# Editing a minibinder against a pterin pyrophosphokinase

The target is 2-amino-4-hydroxy-6-hydroxymethyldihydropteridine pyrophosphokinase from Acidobacteriota.

Target sequence: MGLAAIALGSNLPSQFGDRADNLHEAIRRLRGYGEVEAVSSFHDTEPVGYTDQPRFLNGALLLKTALSPLELMRVLLAIEQEMGRERVIAKGPRVIDLDLLFYGNHVSNTLELTLPHPEMQNRRFVLEPLTEIAADWVHPVLGISVGEMLRRLGQ

Starting binder: MLSEEFIERAEERMERLAEENEDVVYNRVDDDRMAFALFKGGRAIPALFNLKDLRIYNYKDLDSDEPQDVELTEETVEEIIDQVEEKLEEQ

Predicted starting complex, target first:
Amino acid sequence: MGLAAIALGSNLPSQFGDRADNLHEAIRRLRGYGEVEAVSSFHDTEPVGYTDQPRFLNGALLLKTALSPLELMRVLLAIEQEMGRERVIAKGPRVIDLDLLFYGNHVSNTLELTLPHPEMQNRRFVLEPLTEIAADWVHPVLGISVGEMLRRLGQ
Amino acid sequence: MLSEEFIERAEERMERLAEENEDVVYNRVDDDRMAFALFKGGRAIPALFNLKDLRIYNYKDLDSDEPQDVELTEETVEEIIDQVEEKLEEQ
Repeated sequence: MGLAAIALGSNLPSQFGDRADNLHEAIRRLRGYGEVEAVSSFHDTEPVGYTDQPRFLNGALLLKTALSPLELMRVLLAIEQEMGRERVIAKGPRVIDLDLLFYGNHVSNTLELTLPHPEMQNRRFVLEPLTEIAADWVHPVLGISVGEMLRRLGQ
Repeated sequence: MLSEEFIERAEERMERLAEENEDVVYNRVDDDRMAFALFKGGRAIPALFNLKDLRIYNYKDLDSDEPQDVELTEETVEEIIDQVEEKLEEQ
């Protein structure tokens, strides 16, 4: 059993409804792979990178799962594909985006699996919702907590 | 191949920067891995030095959207530390 932190994002409607409905649908699917221990509130944020796109709704959740880190990564990709993720432009609009942030204190730097997520320390839209549910989780590489990372990032 | 003496000097330099500047993080993850990061201007500039692999992972300077996987050498280690010092001096 492991405890995973997962980031969620959506900036397009779908057959499931609006952005919030997409996040709820993704959470519903994730319950099939473990116990959802916590879910953050959802935050309305500006897009990063390609700015000619709709605003995001972002959240975070904690999942207790029997899946390995790599198995969980593959489940996240499968859920994205099933819900209709389509990328015409890098960092462009999407129905659902699911990113594995932490899996316990696991550290991996392989092509198939980079943990902790290599960009999370730069992403206020990740750290803000994650801080609501895991402020004290210590980043196993940086050695500082999620809350401290958010504070140091500023704004 | 990095000498023990170089590694000790580099670690001391990174530790001192982290002690003197709250924007700088240094963490010795284990015998093989050192993490160094600058948090400035709403961004983080991370570098994970892996002494076993002789690689620097997740390195991403302020001008790049893409992390870089670079060779760990005395030159690359010093360049990264120098960049952090330069950014700390900028206002």

The structures and binding effects described here, however plausible, are computed rather than measured.

## 1. Tyr57→Phe/Lys60→Thr

On the binder's fourth strand, Tyr57 rests against target Asn109, while Lys60, in the following loop, forms a salt bridge with target Glu119. In the prediction, this pair of edits seems to help binding.

Phe57 keeps the Asn109 contact, suggesting that the hydroxyl is dispensable. Thr60 has no steady partner in this model. Binder Val25 gains target Leu142, and binder Leu48 loosens from target Val141. Neither edit can be credited alone, and both go forward in the incumbent, the best design so far.

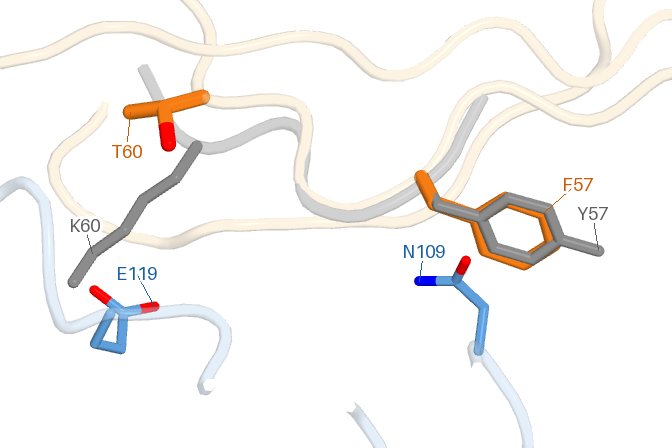
Tyr57→Phe/Lys60→Thr beside target Asn109 and Glu119, with old side chains gray, new ones orange and target residues blue. Each close-up shows one of several predicted models, with close polar atoms joined by dashes; the discussion ignores those that don't recur across predictions.

## 2. Pro46→Met

Pro46, on the binder's third strand, only grazes target Gln121. Set against the incumbent, the variant is predicted to bind tighter.

Met46 lies against target Gln121, Val141 and Leu142, and binder Ala44 settles closer to target Asn122. A long, flexible, nonpolar side chain probably reaches a hydrophobic patch that proline's compact ring cannot. Met46 is kept.

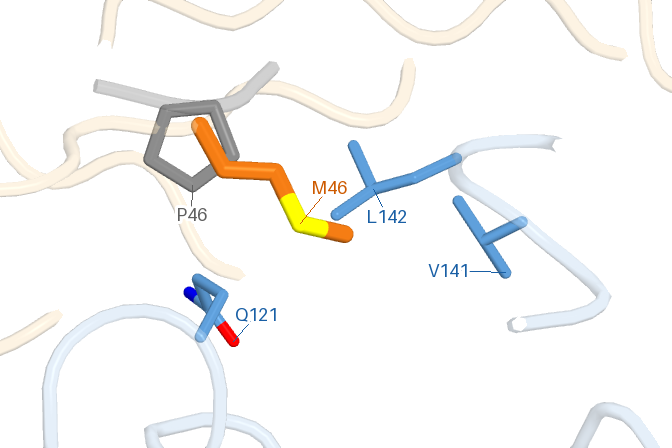
Pro46→Met with target Gln121, Val141 and Leu142.

## 3. Arg43→Lys

Earlier on the same strand, binder Arg43 brushes target Asn122 and Leu153. The computed verdict on lysine here is improved binding.

Lys43 touches the same residues just as lightly, so its own contacts do not explain the gain. Elsewhere, binder Asn27 meets target Gly143, binder Phe39 meets target Leu142, and binder Tyr59 hydrogen-bonds to target Asn109, while some packing against target Pro118, Glu119 and Asn122 is lost. The binder may be seated a little differently. Lys43 joins the incumbent.

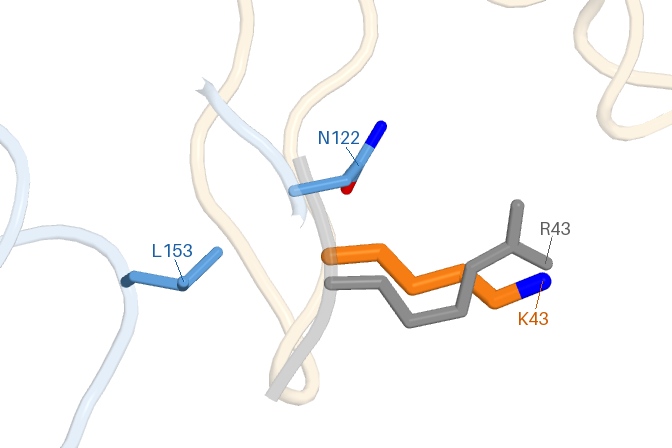
Arg43→Lys with target Asn122 and Leu153.

## 4. Val24→Leu/Phe39→Trp

Val24, on the binder's first strand, skims target Arg152. Phe39, on the second, nestles among target Leu142, Ile144, Arg152 and Leu153. The binding call for the pair is a large predicted loss.

Both new residues keep their predecessors' partners, but binder Val25 loses target Leu142 and binder Asn27 loses target Gly143. The larger indole may push the neighboring strand off the target, although Leu24 could also contribute. The incumbent stays.

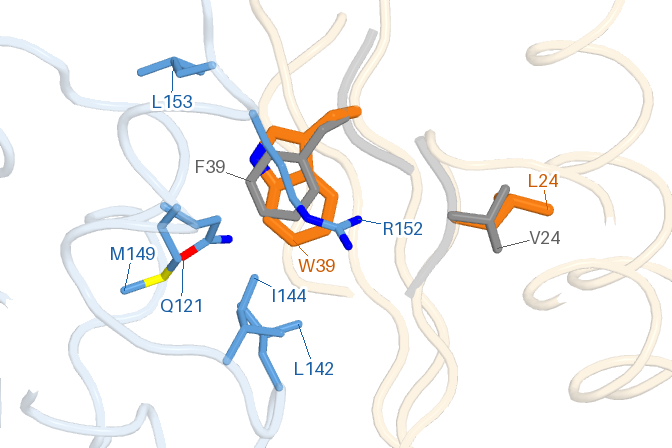
Val24→Leu/Phe39→Trp with target residues including Leu142, Ile144, Arg152 and Leu153.

## 5. Asn21→Tyr

Asn21 sits in a binder loop and has no lasting contact with the target. When it comes to tyrosine here, predicted binding gets worse.

Tyr21 finds no steady partner either, so the contacts offer no explanation. Asn21 is retained.

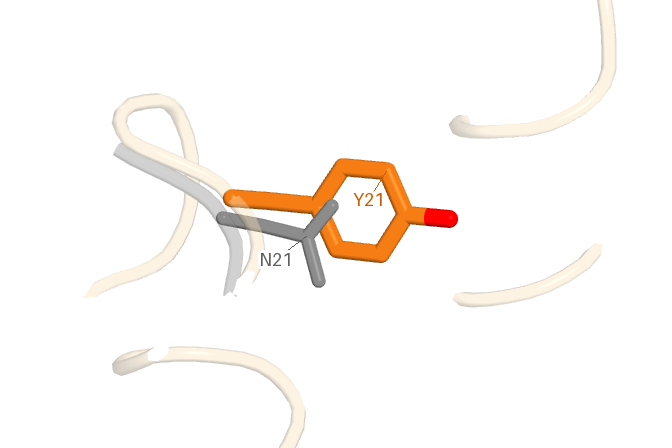
Asn21→Tyr, with no target residue near enough to draw.

## 6. Lys43→Ala

This edit shortens binder Lys43, which lies at the fringe of target Asn122 and Leu153. In the model, it seems to hurt binding badly.

Ala43 keeps those glancing contacts, but binder Phe39, Phe57 and Tyr59 lose their interactions with target Leu142, Thr114 and Asn109, respectively. Lysine's length or charge may matter indirectly, though charge alone cannot explain its advantage over arginine. Lys43 stays.

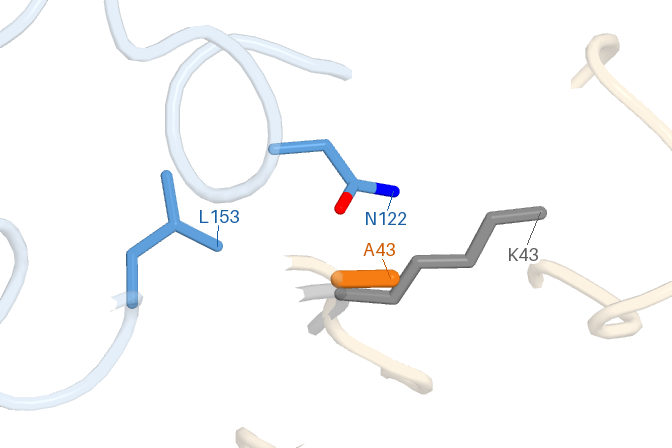
Lys43→Ala with target Asn122 and Leu153.

## 7. Asn27→Leu

Asn27, on the binder's first strand, hydrogen-bonds to the backbone of target Val141 and lies against Leu142 and Gly143. Compared with the incumbent, the variant is expected to bind far more weakly.

It cannot be placed reliably on the target, so its contacts are unknown. Leucine is similar in size to asparagine but has no hydrogen-bonding side chain, which suggests that the bond to the target backbone helps fix the binder in place. The edit is dropped.

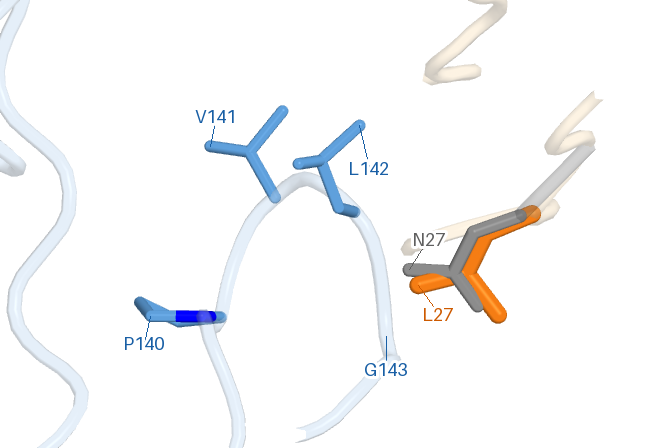
Asn27→Leu, with the variant laid onto the earlier design's pose, beside target Pro140, Val141, Leu142 and Gly143.

## 8. Leu48→His/Asp61→Pro

On the binder's third strand, Leu48 lightly touches target Val107, Asn109 and Val141. Binder Asp61 is in a loop, without a steady target partner. The verdict is sharply reduced predicted binding.

The binder shifts on the target, and neither new residue holds a contact. Binder Val25, Asn27 and Arg33 lose target Leu142, Gly143 and Val107, respectively. A polar ring near the valines, a proline constraining the loop, or both could be responsible. Neither edit is kept.

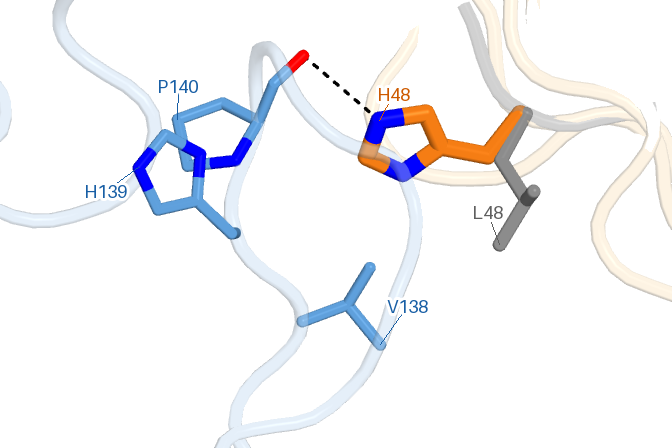
Leu48→His, with the old binder laid onto the new pose, beside target Val138, His139 and Pro140.

## 9. Leu48→His

Here histidine alone replaces binder Leu48, at the edge of target Val107, Asn109 and Val141. The computed call is a loss of binding, though a smaller one than with Pro61 included.

His48 presses against target Val141, but binder Asn27, Phe39 and Phe57 lose target Gly143, Leu142 and Thr114. Binder Asn58 and Pro67 instead pick up target Pro118 and Glu119. Histidine appears unfavorable by itself, and the proline probably added to the previous loss. Leu48 remains.

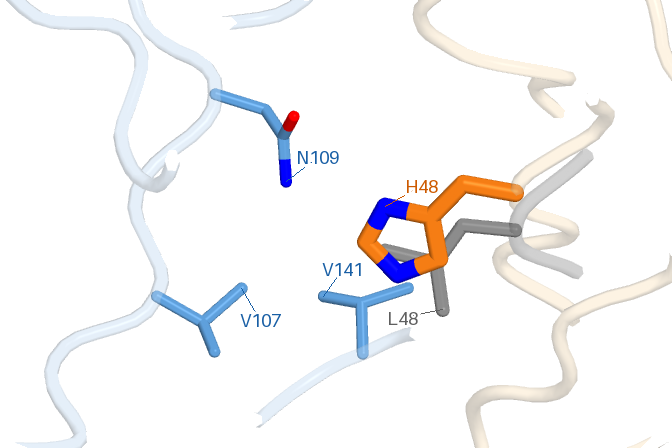
Leu48→His with target Val107, Asn109 and Val141.

## 10. Ala44→Gly

Ala44, on the binder's third strand, sits against target Gln121 and makes a backbone hydrogen bond to target Asn122. With glycine here, modelled binding gets much worse.

Gly44 merely brushes Asn122, and both the Gln121 contact and the hydrogen bond are gone. Removing the methyl group likely costs packing and also loosens the backbone that presents the bond. The incumbent keeps Ala44.

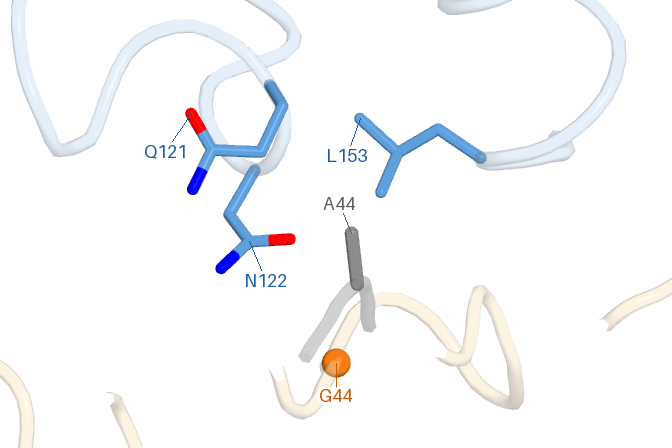
Ala44→Gly with target Gln121, Asn122 and Leu153.

## 11. Asp63→Glu/Gln68→Lys

Neither binder Asp63, in a loop, nor Gln68, on the fifth strand, touches the target consistently. Together, the edits seem to hurt predicted binding considerably.

The new side chains also lack steady partners. Contacts shift elsewhere, including the loss of binder Arg33 from target Val107, but nothing directly links those changes to either edit. Both are set aside.

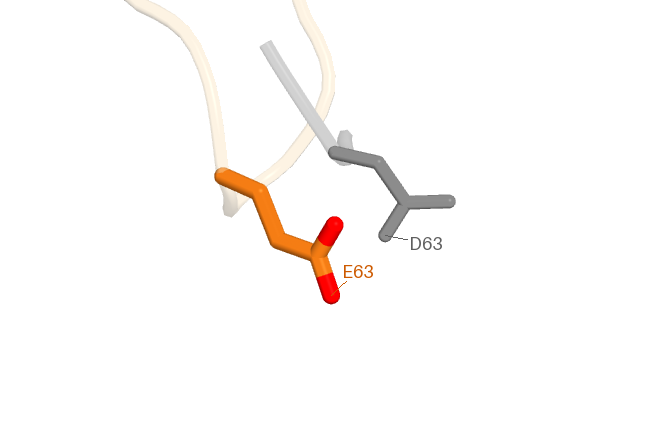
Asp63→Glu, with no target residue close enough to show.

## 12. Arg33→Trp/Lys43→Trp

Arg33, on the binder's second strand, leans on target Val107, while binder Lys43 skims target Asn122 and Leu153. So, this variant versus the incumbent: it is predicted to bind far more weakly.

No trustworthy arrangement of the complex emerges. Bulky, rigid rings may fit poorly where flexible, charged chains sat, but the effects of the two edits cannot be separated. The incumbent is unchanged.

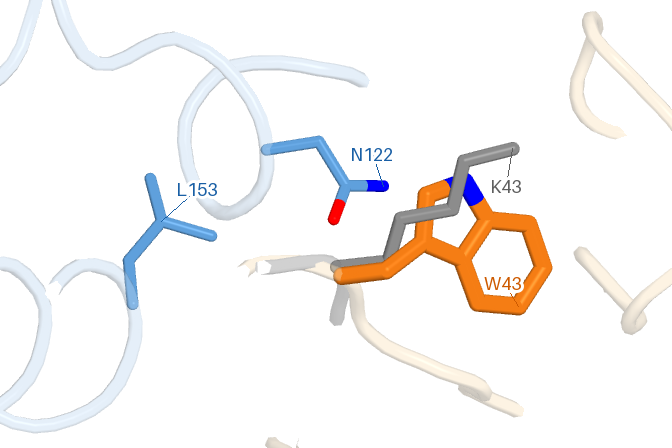
Lys43→Trp with target Asn122 and Leu153.

## 13. Arg33→Leu/Asp65→Pro

Binder Arg33, the partner of target Val107, now changes along with Asp65, a binder loop residue that just reaches target Glu119. The modelled verdict is reduced binding.

Leu33 only grazes Val107, and Pro65 has no lasting contact. Leucine may be too short to replace arginine's reach, although the proline could equally be disturbing its loop. Neither goes forward.

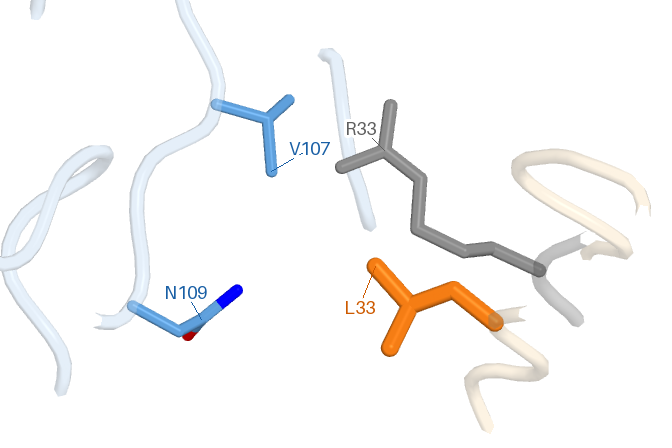
Arg33→Leu with target Val107 and Asn109.

## 14. Gly42→Asp/Ala44→Met

Gly42, in a binder loop, is in faint contact with target Leu153, and binder Ala44 engages target Gln121 and Asn122. The binding call is a large computed loss.

Met44 touches both Gln121 and Asn122 but lacks the backbone hydrogen bond, and binder Met46 loses target Val141. Asp42 still only skims Leu153. Methionine may crowd the strand out of position, or the loop may need glycine's flexibility. Both edits are discarded.

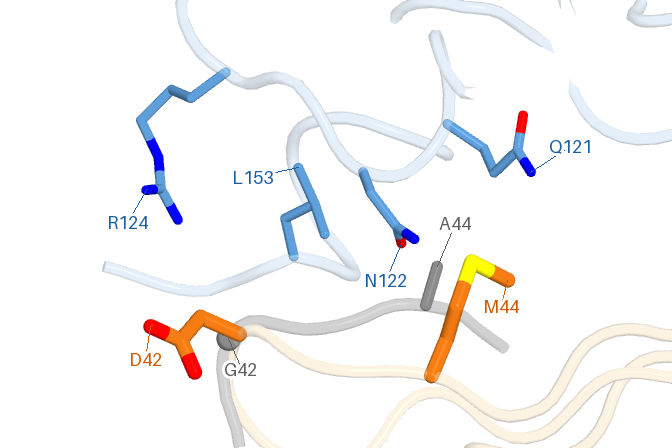
Gly42→Asp/Ala44→Met with target Gln121, Asn122, Arg124 and Leu153.

## 15. Leu48→Ile

Binder Leu48, loosely touching target Val107, Asn109 and Val141, is exchanged for its isomer. When it comes to this edit, predicted binding gets worse.

Ile48 sits more firmly on target Val141, with the same gains and losses elsewhere as histidine alone produced. Since a polar and a nonpolar replacement behave alike, shape probably matters here beyond hydrophobicity. Leu48 stays.

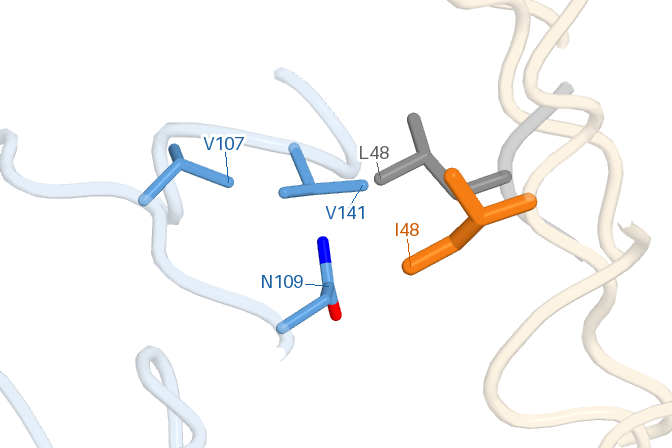
Leu48→Ile with target Val107, Asn109 and Val141.

## 16. Arg33→Tyr/Ala44→Gly

This variant changes binder Arg33, which rests on target Val107, and binder Ala44, which meets target Gln121 and Asn122. In the prediction, the combination seems to hurt binding severely.

The binder's placement is too uncertain to read contacts from. Gly44 alone already caused a large predicted loss, so little can be concluded about Tyr33. The incumbent stands.

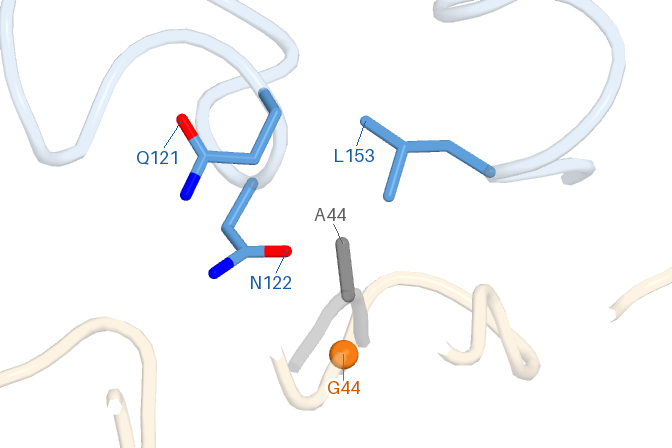
Ala44→Gly with target Gln121, Asn122 and Leu153.

## The final design and what the target favors

The best design is variant 3, carrying Arg43→Lys/Pro46→Met/Tyr57→Phe/Lys60→Thr. It is predicted to bind far better than the starting binder, and its interface is modelled with confidence.

Final binder: MLSEEFIERAEERMERLAEENEDVVYNRVDDDRMAFALFKGGKAIMALFNLKDLRIFNYTDLDSDEPQDVELTEETVEEIIDQVEEKLEEQ

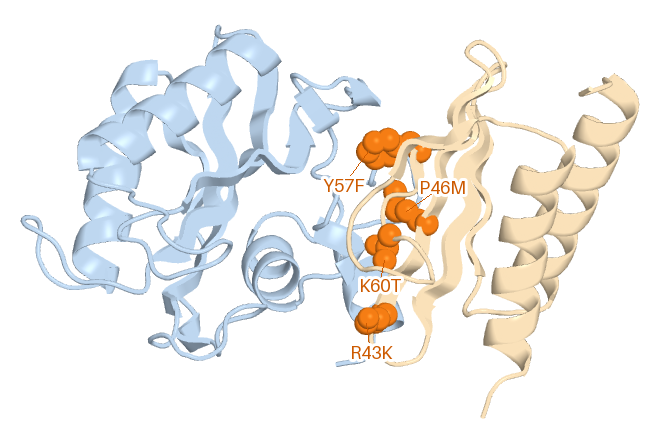
The final complex, with the target pale blue, the binder pale orange and side chains that differ from the start as orange spheres.

The predictions favor nonpolar cover over the target patch formed by Val141, Leu142, Ile144 and Leu153. Binder Val25, Val29, Ala35, Phe39 and Met46 supply it, and a long, flexible side chain at 46 gives the most readily explained gain.

They also favor preserving the hydrogen bonds beside that patch. That means asparagine at binder position 27, bonded to the backbone of target Val141, and alanine at 44, whose backbone bonds to target Asn122. Further along, binder Phe57 covers target Asn109 and Thr114, and binder Tyr59 and Thr60 hydrogen-bond to target Asn109 and Asn122 in the final model. At the binder's margins, lysine is preferred at 43 and leucine at 48, despite their light contacts.

The predictions argue against leucine at binder position 27, glycine at 44, alanine at 43, and histidine or isoleucine at 48. Extra bulk at 39, 43 or 44, replacements for Arg33 and new loop prolines also look unfavorable, though that evidence comes only from paired edits. Even a position with no steady target contact, such as binder Asn21, can carry a predicted cost when changed.